# Mutating a nanobody against a murein L,D-transpeptidase

The target was a murein L,D-transpeptidase from Propionibacteriaceae.

Target sequence: MNVMRPGPALMERGSKGDDVKDLQARLKQIAWYSKLIDGVYGDGTVAAVKGFQAKREIPVTGEADQRTLDRLRAMTRKPTTDELNNVKPKAGSSTMSLDDRCLEGRVICISKKQRRLAWVVNGKIQDTMSVRFGSELTPTRNGVFSVYWKSRNHVSKLYDTAMPYALFFSGGQAVHYSADFAARGYNGSSHGCVNVRDKGAVAALFDAVREGDKVVVYAG

Starting nanobody, numbered sequentially rather than by an antibody scheme: QVQLVESGGGSVQAGGSLRLSCAASGSIFSILVMGWYRQAPGKQRELVAAIDDGGNTKYADFVKGRFTISRDNAKNTVYLQMNSLKPEDTAVYYCKAYGLPRRGATQVYKYWGQGTQVTVSS

Co-folded model of the target and the binder:
């Protein structure tokens, strides 16, 4: 039994309007909602709210109470007009060129040439961050993978080092925060993991990503 | 093929203890993560606990302090020590593993066991 009691529903199955569009768009920003923004609180919205509530350890009602909305708004930005109108972002335009495999669904896209990681949802870049890779002796593997394990406060037994916000995708390789990368930049390498130096960015990524989400690591 | 075989389930009174075991057998090079999920009637399957090959653990909030996960890497076996059991812990408990099927493999494969029933009576 959850010790927190749910508050009254401010939005629920059957609700319609601009407030539902805002809710859907915010849930899409953090990858709980994947359907079109239609302003109708249907089965897709119920499922997204339940998933968000479960992950945030608040009562799992599928209804949007004040606690749910406060938590969601703290984790998201006001949706843009483009987001509210289902405008698909242009591929490869701003700070990062995306591989074709990054253009559909929920994807962590990692470019070795650009030394950047993008969190991409339905072809739209949600965030980007600088990354560092393994050396020639312990290279980060290219390919298509899935996040198979998330460990928030991970400690590597092999290297006896902290790996905060670890998102494992291939045979012990993970995306994680690296204090060494934050301190030394590109004057160093990992043992194969994808190092992130912006702790806030990777913390947000960790919270958005689910086990099973696709990871694409590509050369270009 | 890889098989996960659960054991140790059964019936116990509230406040009691059970120890679940899950052994992985078959053709597998490396098991990266092993864990336990449960499914009560009418509910979704949910994580209980998991442990990686380096001993890093994850526990669902509802089991904090009552259950302890451990593993024996040499035997490809994971254990769940379940103490202070409550009627709401009644469920089928499933073993899950993520592993590499062969040396040099880059794709991680997911394996499920058949489940073992745990029943906690008041």
């Amino acid at each position: 039994m959850n010790v927190m009691r749910p508050g009254p529903a401010l939005m629920e199955r059957g609700s319609k309007g601009d407030d539902v569009k805002d809710l859907q768009a915010r849930l899409k920003q953090i990858a709980w909602y994947s359907k079109l923004i239609d302003g109708v609180y249907g089965d897709g919205t119920v499922a997204a709210v339940k998933g968000f509530q479960a992950k945030r350890e608040i009562p799992v009602t599928g209804e949007a109470d004040q606690r749910t909305l406060d938590r969601l708004r703290a984790m998201t930005r006001k949706p843009t007009t483009d987001e509210l109108n289902n405008v698909k972002p242009k591929a490869g335009s701003s700070t990062m060129s995306l591989d074709d495999r990054c253009l559909e669904g929920r994807v962590i896209c990692i470019s070795k040439k650009q030394r950047r990681l993008a969190w991409v949802v339905n072809g739209k870049i949600q965030d980007t961050m600088s990354v560092r890779f393994g050396s020639e002796l312990t290279p980060t593997r290219n390919g298509v993978f899935s996040v198979y394990w998330k460990s928030r406060n991970h400690v590597s037994k092999l290297y006896d080092t902290a790996m905060p916000y670890a998102l494992f995708f291939s045979g012990g390789q993970a995306v994680h925060y690296s204090a060494d990368f934050a301190a030394r930049g590109y004057n160093g390498s990992s043992h194969g993991c994808v190092n992130v130096r912006d702790k806030g960015a990777v913390a947000a990524l960790f919270d958005a990503v689910r086990e099973g989400d696709k990871v694409v690591v590509y050369a270009g | 093929q890889v098989q996960l075989v659960e054991s140790g389930g059964g019936s116990v009174q509230a406040g009691g203890s059970l120890r679940l075991s899950c052994a992985a057998s078959g053709s597998i090079f490396s098991i990266l993560v092993m864990g336990w999920y449960r499914q009560a009637p009418g509910k979704q399957r949910e994580l209980v606990a998991a442990i990686d090959d380096g001993g890093n653990t994850k526990y669902a909030d509802f089991v904090k302090g009552r259950f302890t996960i451990s593993r024996d890497n040499a035997k490809n076996t994971v254990y769940l020590q379940m103490n202070s059991l409550k009627p709401e812990d009644t469920a089928v408990y499933y073993c899950k593993a993520y592993g590499l099927p062969r040396r040099g493999a880059t794709q991680v494969y997911k394996y499920w066991g058949q489940g073992t029933q745990v029943t906690v009576s008041s």

All structures, and every verdict on whether binding rose, fell or held, were computed rather than measured.

## The binder's loops around target Tyr148 and His154

Round 1 combined L32P, G54A and Y98F, and predicted affinity was lower. The binder's Leu32 in CDR1 and Tyr98 in CDR3 had both rested against target Tyr148, while Gly54 in CDR2 grazed target Lys157. The variant could not be placed reliably, so the loss could not be traced to a contact.

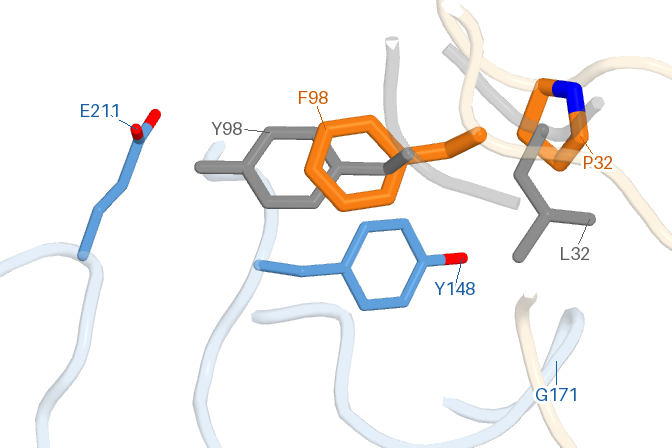
Y98F and L32P near target Tyr148, Gly171 and Glu211, with old side chains gray, new ones orange and target residues blue. Dashes in these pictures mark polar contacts in a single prediction; a bond that most other predictions lack is treated as absent in the text.

L100F, alone in round 2, was inferior by the score. Leu100 in CDR3 had only brushed target Gly171. A rigid ring may fit poorly there, but no dependable pose emerged to show it.

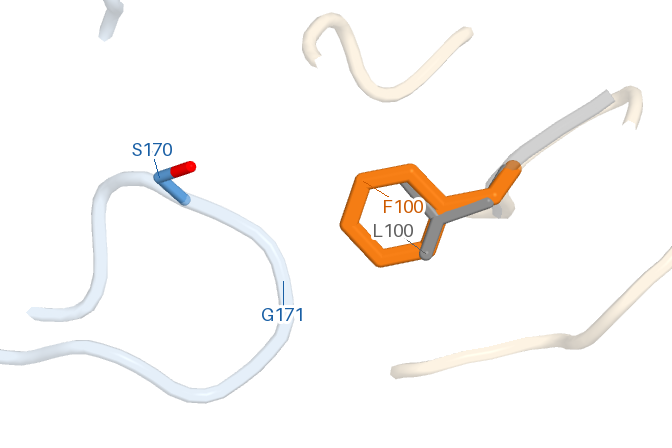
L100F laid onto the earlier pose, beside target Ser170 and Gly171.

Round 3 tried N56S, T57P and Y98F, which lowered predicted affinity. Asn56 in CDR2 had hydrogen-bonded to target His154 and the backbone of Val155, whereas its neighbor Thr57 made no lasting contact. Serine might fall short of those partners, or proline might distort the loop, though the variant's placement was uncertain.

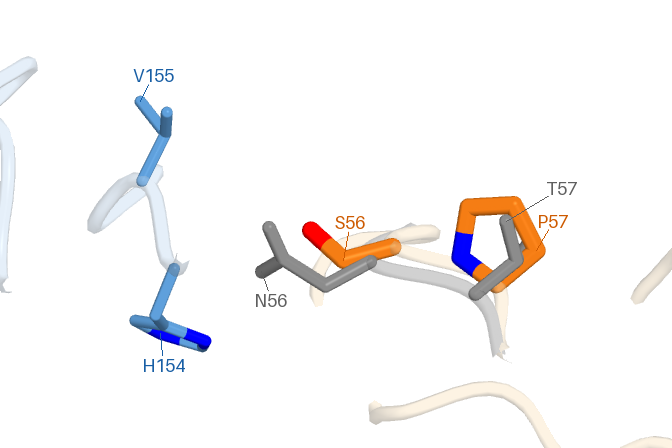
N56S and T57P laid onto the earlier pose, near target His154 and Val155.

With D52N, G54E and Y98R, round 4 was inferior to the starting design by the score. The binder's Asp52 had lightly touched target Trp149 and His154, and of the replaced residues only Tyr98 had packed firmly. Without a trustworthy pose, the effects of the altered charges remained unresolved.

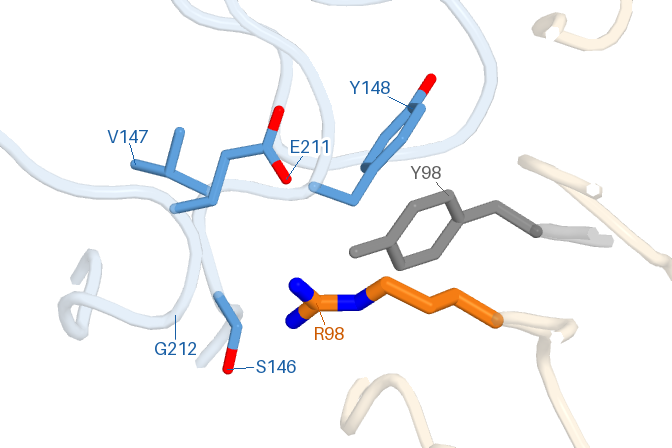
Y98R among target Ser146, Tyr148 and Glu211.

## CDR2 at target Trp149 and Lys157, CDR3 at target Gly171

Round 5 introduced D52S, G54D and T106G, and predicted affinity was higher. Where glycine had offered almost nothing, Asp54 hydrogen-bonded to target His154 and the backbone of Lys157, and packed against that lysine. In CDR3, Gly106 gave up threonine's packing on target Arg141, kept the backbone bond to Ser170 and added a main-chain bond with Gly171, perhaps because the loop could approach more closely. Binder Ser52 stayed marginal. No mutation could be credited alone, and all three entered the best design so far.

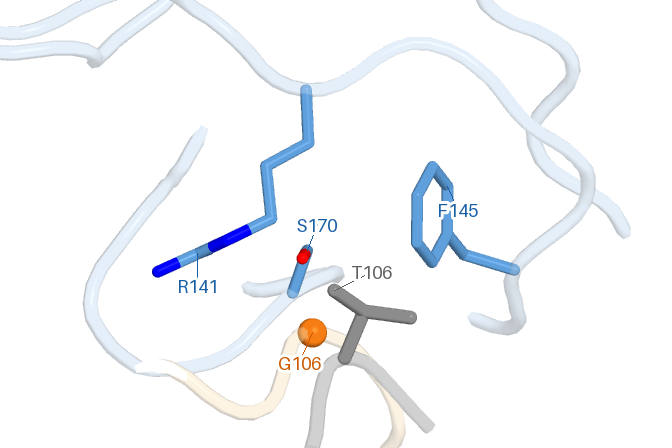
T106G beside target Arg141, Phe145 and Ser170.

On that background, Y98V in round 6 proved inferior by the score. Valine still reached target Tyr148, but binder Leu100 lost its packing against target Gly171, suggesting that the change was felt further along CDR3.

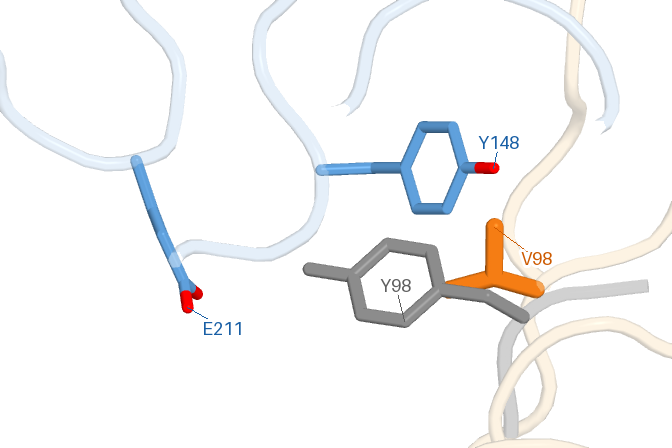
Y98V with target Tyr148 and Glu211.

Round 7 brought S52D, D53N and A105N, a combination that was superior by the score and became the best design so far. The restored Asp52 now packed against target Trp149 and hydrogen-bonded to it, as a carboxylate can with an indole NH. Asn105 reached further than alanine had, lying against target Arg141 and bonding to the backbone of Asn142. Binder position 53 remained without steady contact. Elsewhere, Asp54 gained packing on target His154, and Gln107 on target Phe145.

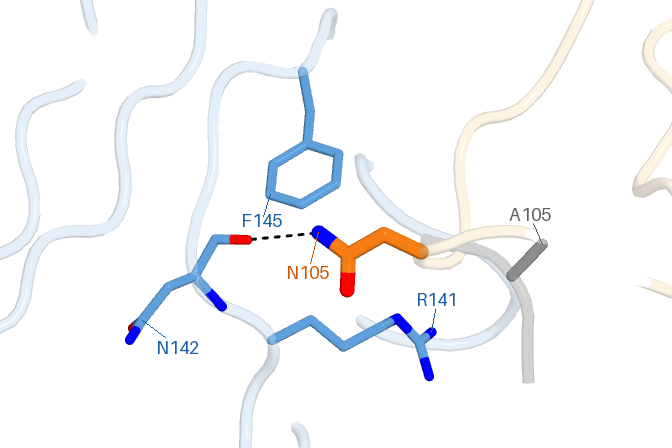
A105N near target Arg141, Asn142 and Phe145, with the old binder laid onto the new pose.

## The target loop from His154 to Lys157

In round 8, D54L alone made predicted affinity far lower. Leucine resembles aspartate in size but cannot reproduce its side-chain hydrogen bond to target His154, and no reliable complex was found. This polar, basic loop seemed to need more than bulk from the binder.

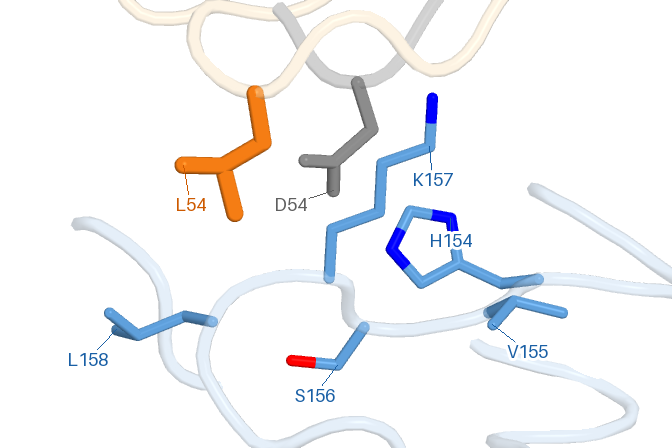
D54L against target residues His154 to Leu158.

Round 9, with V33I, D54N and G106R, was far inferior by the score. Val33 in CDR1 had nestled against target Tyr148 and Trp149. Enlarging it, neutralizing Asp54 or placing arginine where the binder's backbone met target Ser170 and Gly171 could each have hurt, but the pose was too uncertain to say.

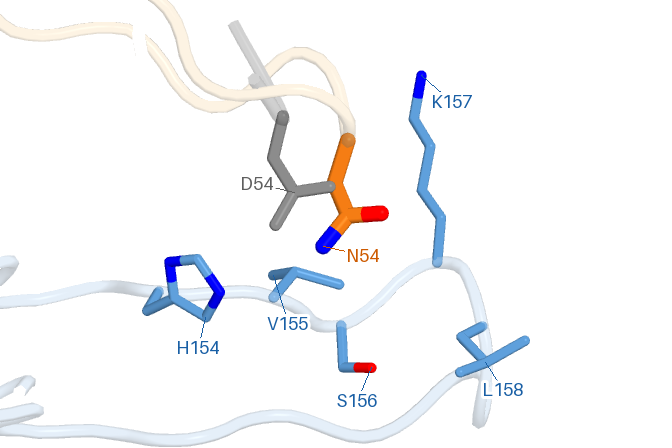
D54N beside target His154, Ser156 and Lys157.

## The target's aromatic patch and its edges

Predicted affinity was also far lower in round 10, after L32E, I51V and V108L. The binder's Leu32 had packed against target Tyr148 and Gly171, Val108 had shared that tyrosine, and Ile51 had skimmed target Trp149. Burying a carboxylate against a ring is generally costly, although no convincing pose supported that explanation here.

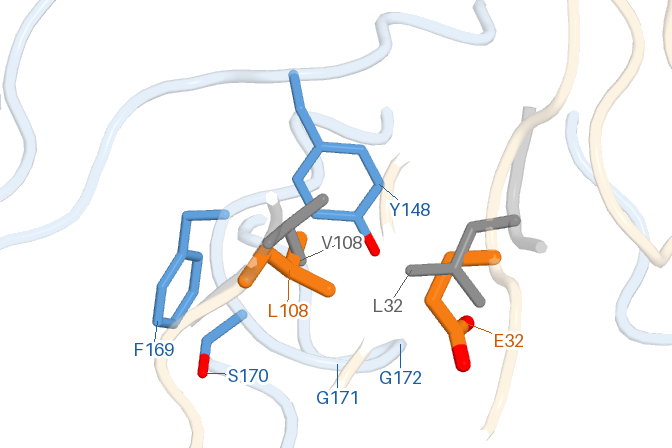
L32E and V108L near target Tyr148, Phe169 and Gly171.

Round 11 tested D52S, L100Y and V108I and came out far inferior by the score. Tyr100 exchanged leucine's contact with target Gly171 for packing on Phe145 and Tyr148 and a bond to the Ser146 backbone, and Ile108 stayed on target Tyr148. However, Ser52 lacked the hydrogen bond to target Trp149, Asp54 lost its packing on target His154 and backbone bond to Lys157, and Tyr98 lost a bond to target Glu211. The new aromatic contacts apparently did not repay those losses.

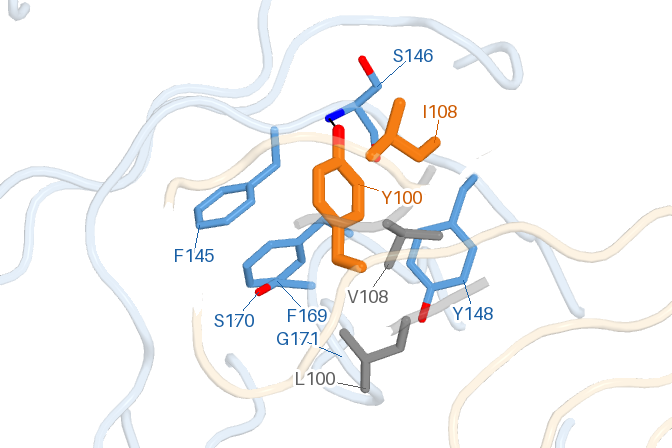
L100Y and V108I with target Phe145, Ser146 and Tyr148.

V33I, K58E and Q107W gave much lower predicted affinity in round 12. Binder Lys58 had lain along target Trp149 and bonded to the backbone of Lys150, while Gln107 had bonded to the backbone of target Val144. Glutamate at 58 might be repelled by target Glu211, but the variant had no dependable pose.

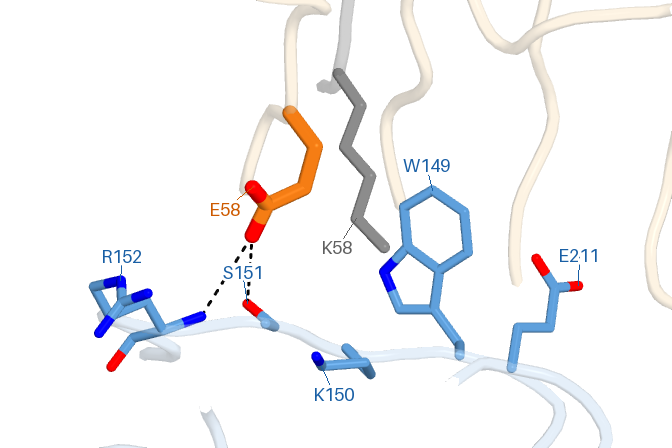
K58E near target Trp149, Lys150 and Glu211.

## The flanks at target Arg141 and His154

Round 13 restored starting residues through D54G, N105A and G106T, and predicted affinity was far lower. Gly54 only grazed target Lys157, Ala105 lost steady contact, and Thr106 regained target Arg141 at the expense of the Gly171 bond. The unmutated Asp52 also let go of target Trp149, as did Val33 of target Tyr148, suggesting that these contacts depended on one another.

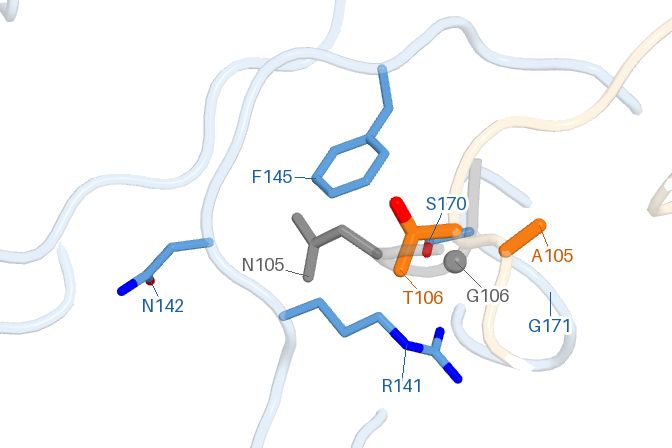
G106T and N105A among target Arg141, Asn142, Ser170 and Gly171.

The round 14 variant, carrying D52E, N56D and N105K, was far inferior by the score. It lengthened the side chain bonded to target Trp149, added another acid to CDR2 beside target His154, and put a positive charge where asparagine had met target Arg141. All were plausible liabilities, with no reliable pose to distinguish them.

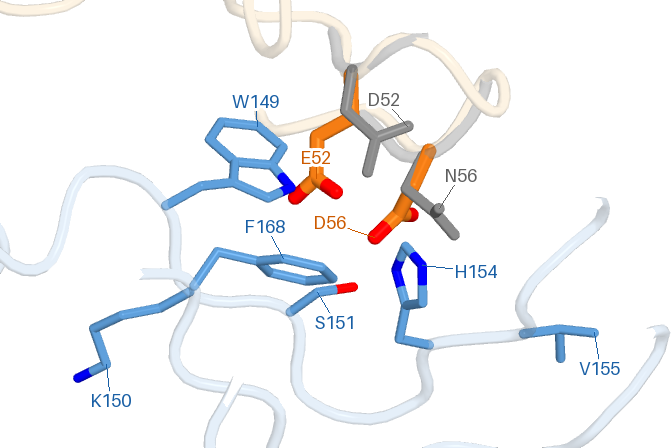
N56D and D52E laid onto the earlier pose, near target Trp149 and His154.

Round 15 combined D54L, N56L and V108N, with lower predicted affinity. The nanobody adopted a different pose. Both leucines abandoned target His154 for Arg141, which Leu56 packed against and Leu54 merely brushed. Asn108 left target Tyr148 to bond with Ser146 and the Phe145 backbone and lean on Lys214. This alternative arrangement may explain why the penalty was milder than for D54L alone.

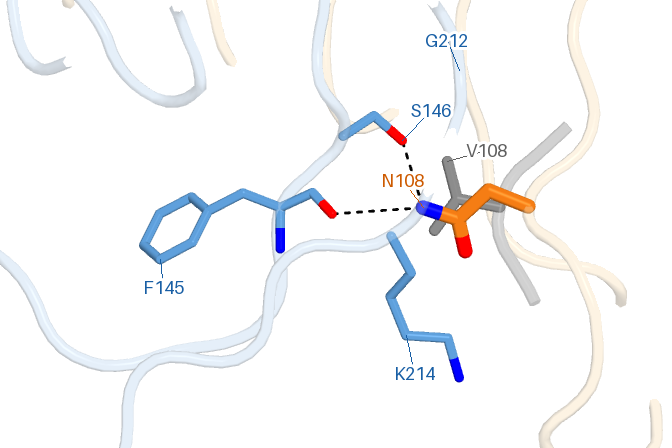
V108N near target Phe145, Ser146 and Lys214, with the old binder laid onto the new pose.

## Binder positions 98 and 58 near target Glu211

Round 16 applied Y98V to the round 7 design, and predicted affinity was higher, making this the best design so far. Valine kept the packing on target Tyr148 but dropped tyrosine's contacts with Glu211, and binder Gly106 lost its bond to target Ser170. Those losses did not explain a gain. Unlike in round 6, Leu100 stayed on target Gly171, and Lys58 formed a salt bridge with target Glu211 in the new design. Either might have mattered to a mutation whose outcome depended on its background.

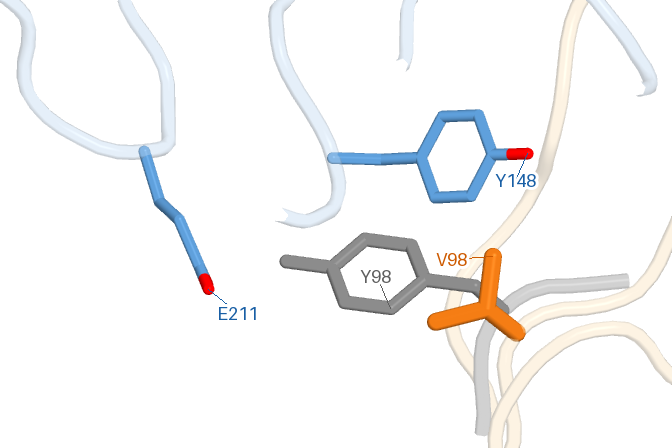
Y98V beside target Tyr148 and Glu211.

Round 17 added D54G, K58N and G106T, and the result was inferior by the score. Gly54 surrendered aspartate's hold on target His154, Ser156 and Lys157. Asn58 preserved the contacts with target Trp149 and Lys150 but not the salt bridge. Thr106 engaged target Arg141 and Ser170, while both it and Leu100 lost target Gly171.

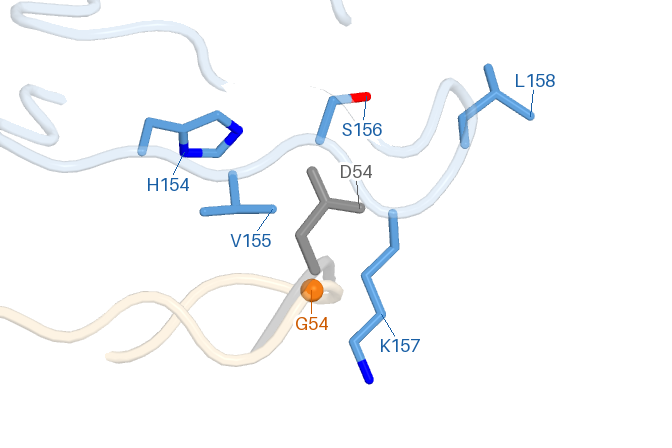
D54G alongside target residues His154 to Leu158.

## The whole interface

The best design overall came from round 16 and carried D53N, G54D, Y98V, A105N and T106G. Its predicted affinity was far higher than the starting design's, and its interface was modelled with moderate confidence.

Final sequence: QVQLVESGGGSVQAGGSLRLSCAASGSIFSILVMGWYRQAPGKQRELVAAIDNDGNTKYADFVKGRFTISRDNAKNTVYLQMNSLKPEDTAVYYCKAVGLPRRGNGQVYKYWGQGTQVTVSS

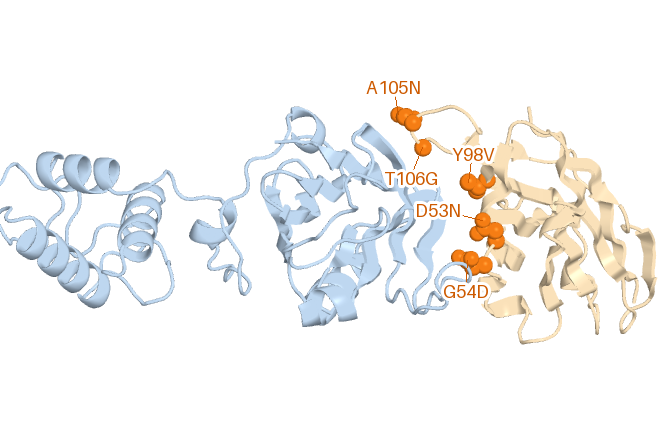
The final complex, with the target pale blue, the binder pale orange and side chains that differ from the start as orange spheres.

The predictions favored aliphatic packing around the target's aromatic pair: binder Leu32, Val33, Val98 and Val108 on Tyr148, and binder Val33 and Ala50 on Trp149. Valine at 98 helped only in the later background. In CDR2 they favored short polar side chains, with Asp52, Asp54 and Asn56 all bonding to target His154 and Asp54 best supported by a single mutation. Binder Lys58 supplied both a long chain along target Trp149 and a positive charge for Glu211. In CDR3, Leu100 and Gly106 met target Gly171, and Gln107 bonded to the target's backbone. Asn53 and Asn105 were carried along without an established role in the final interface.

The predictions disfavored leucine at binder position 54 and phenylalanine at 100. On the weaker evidence of combined mutations, they also argued against acids at 32 or 58, larger residues at 106, and giving up CDR2 hydrogen bonds for extra packing elsewhere.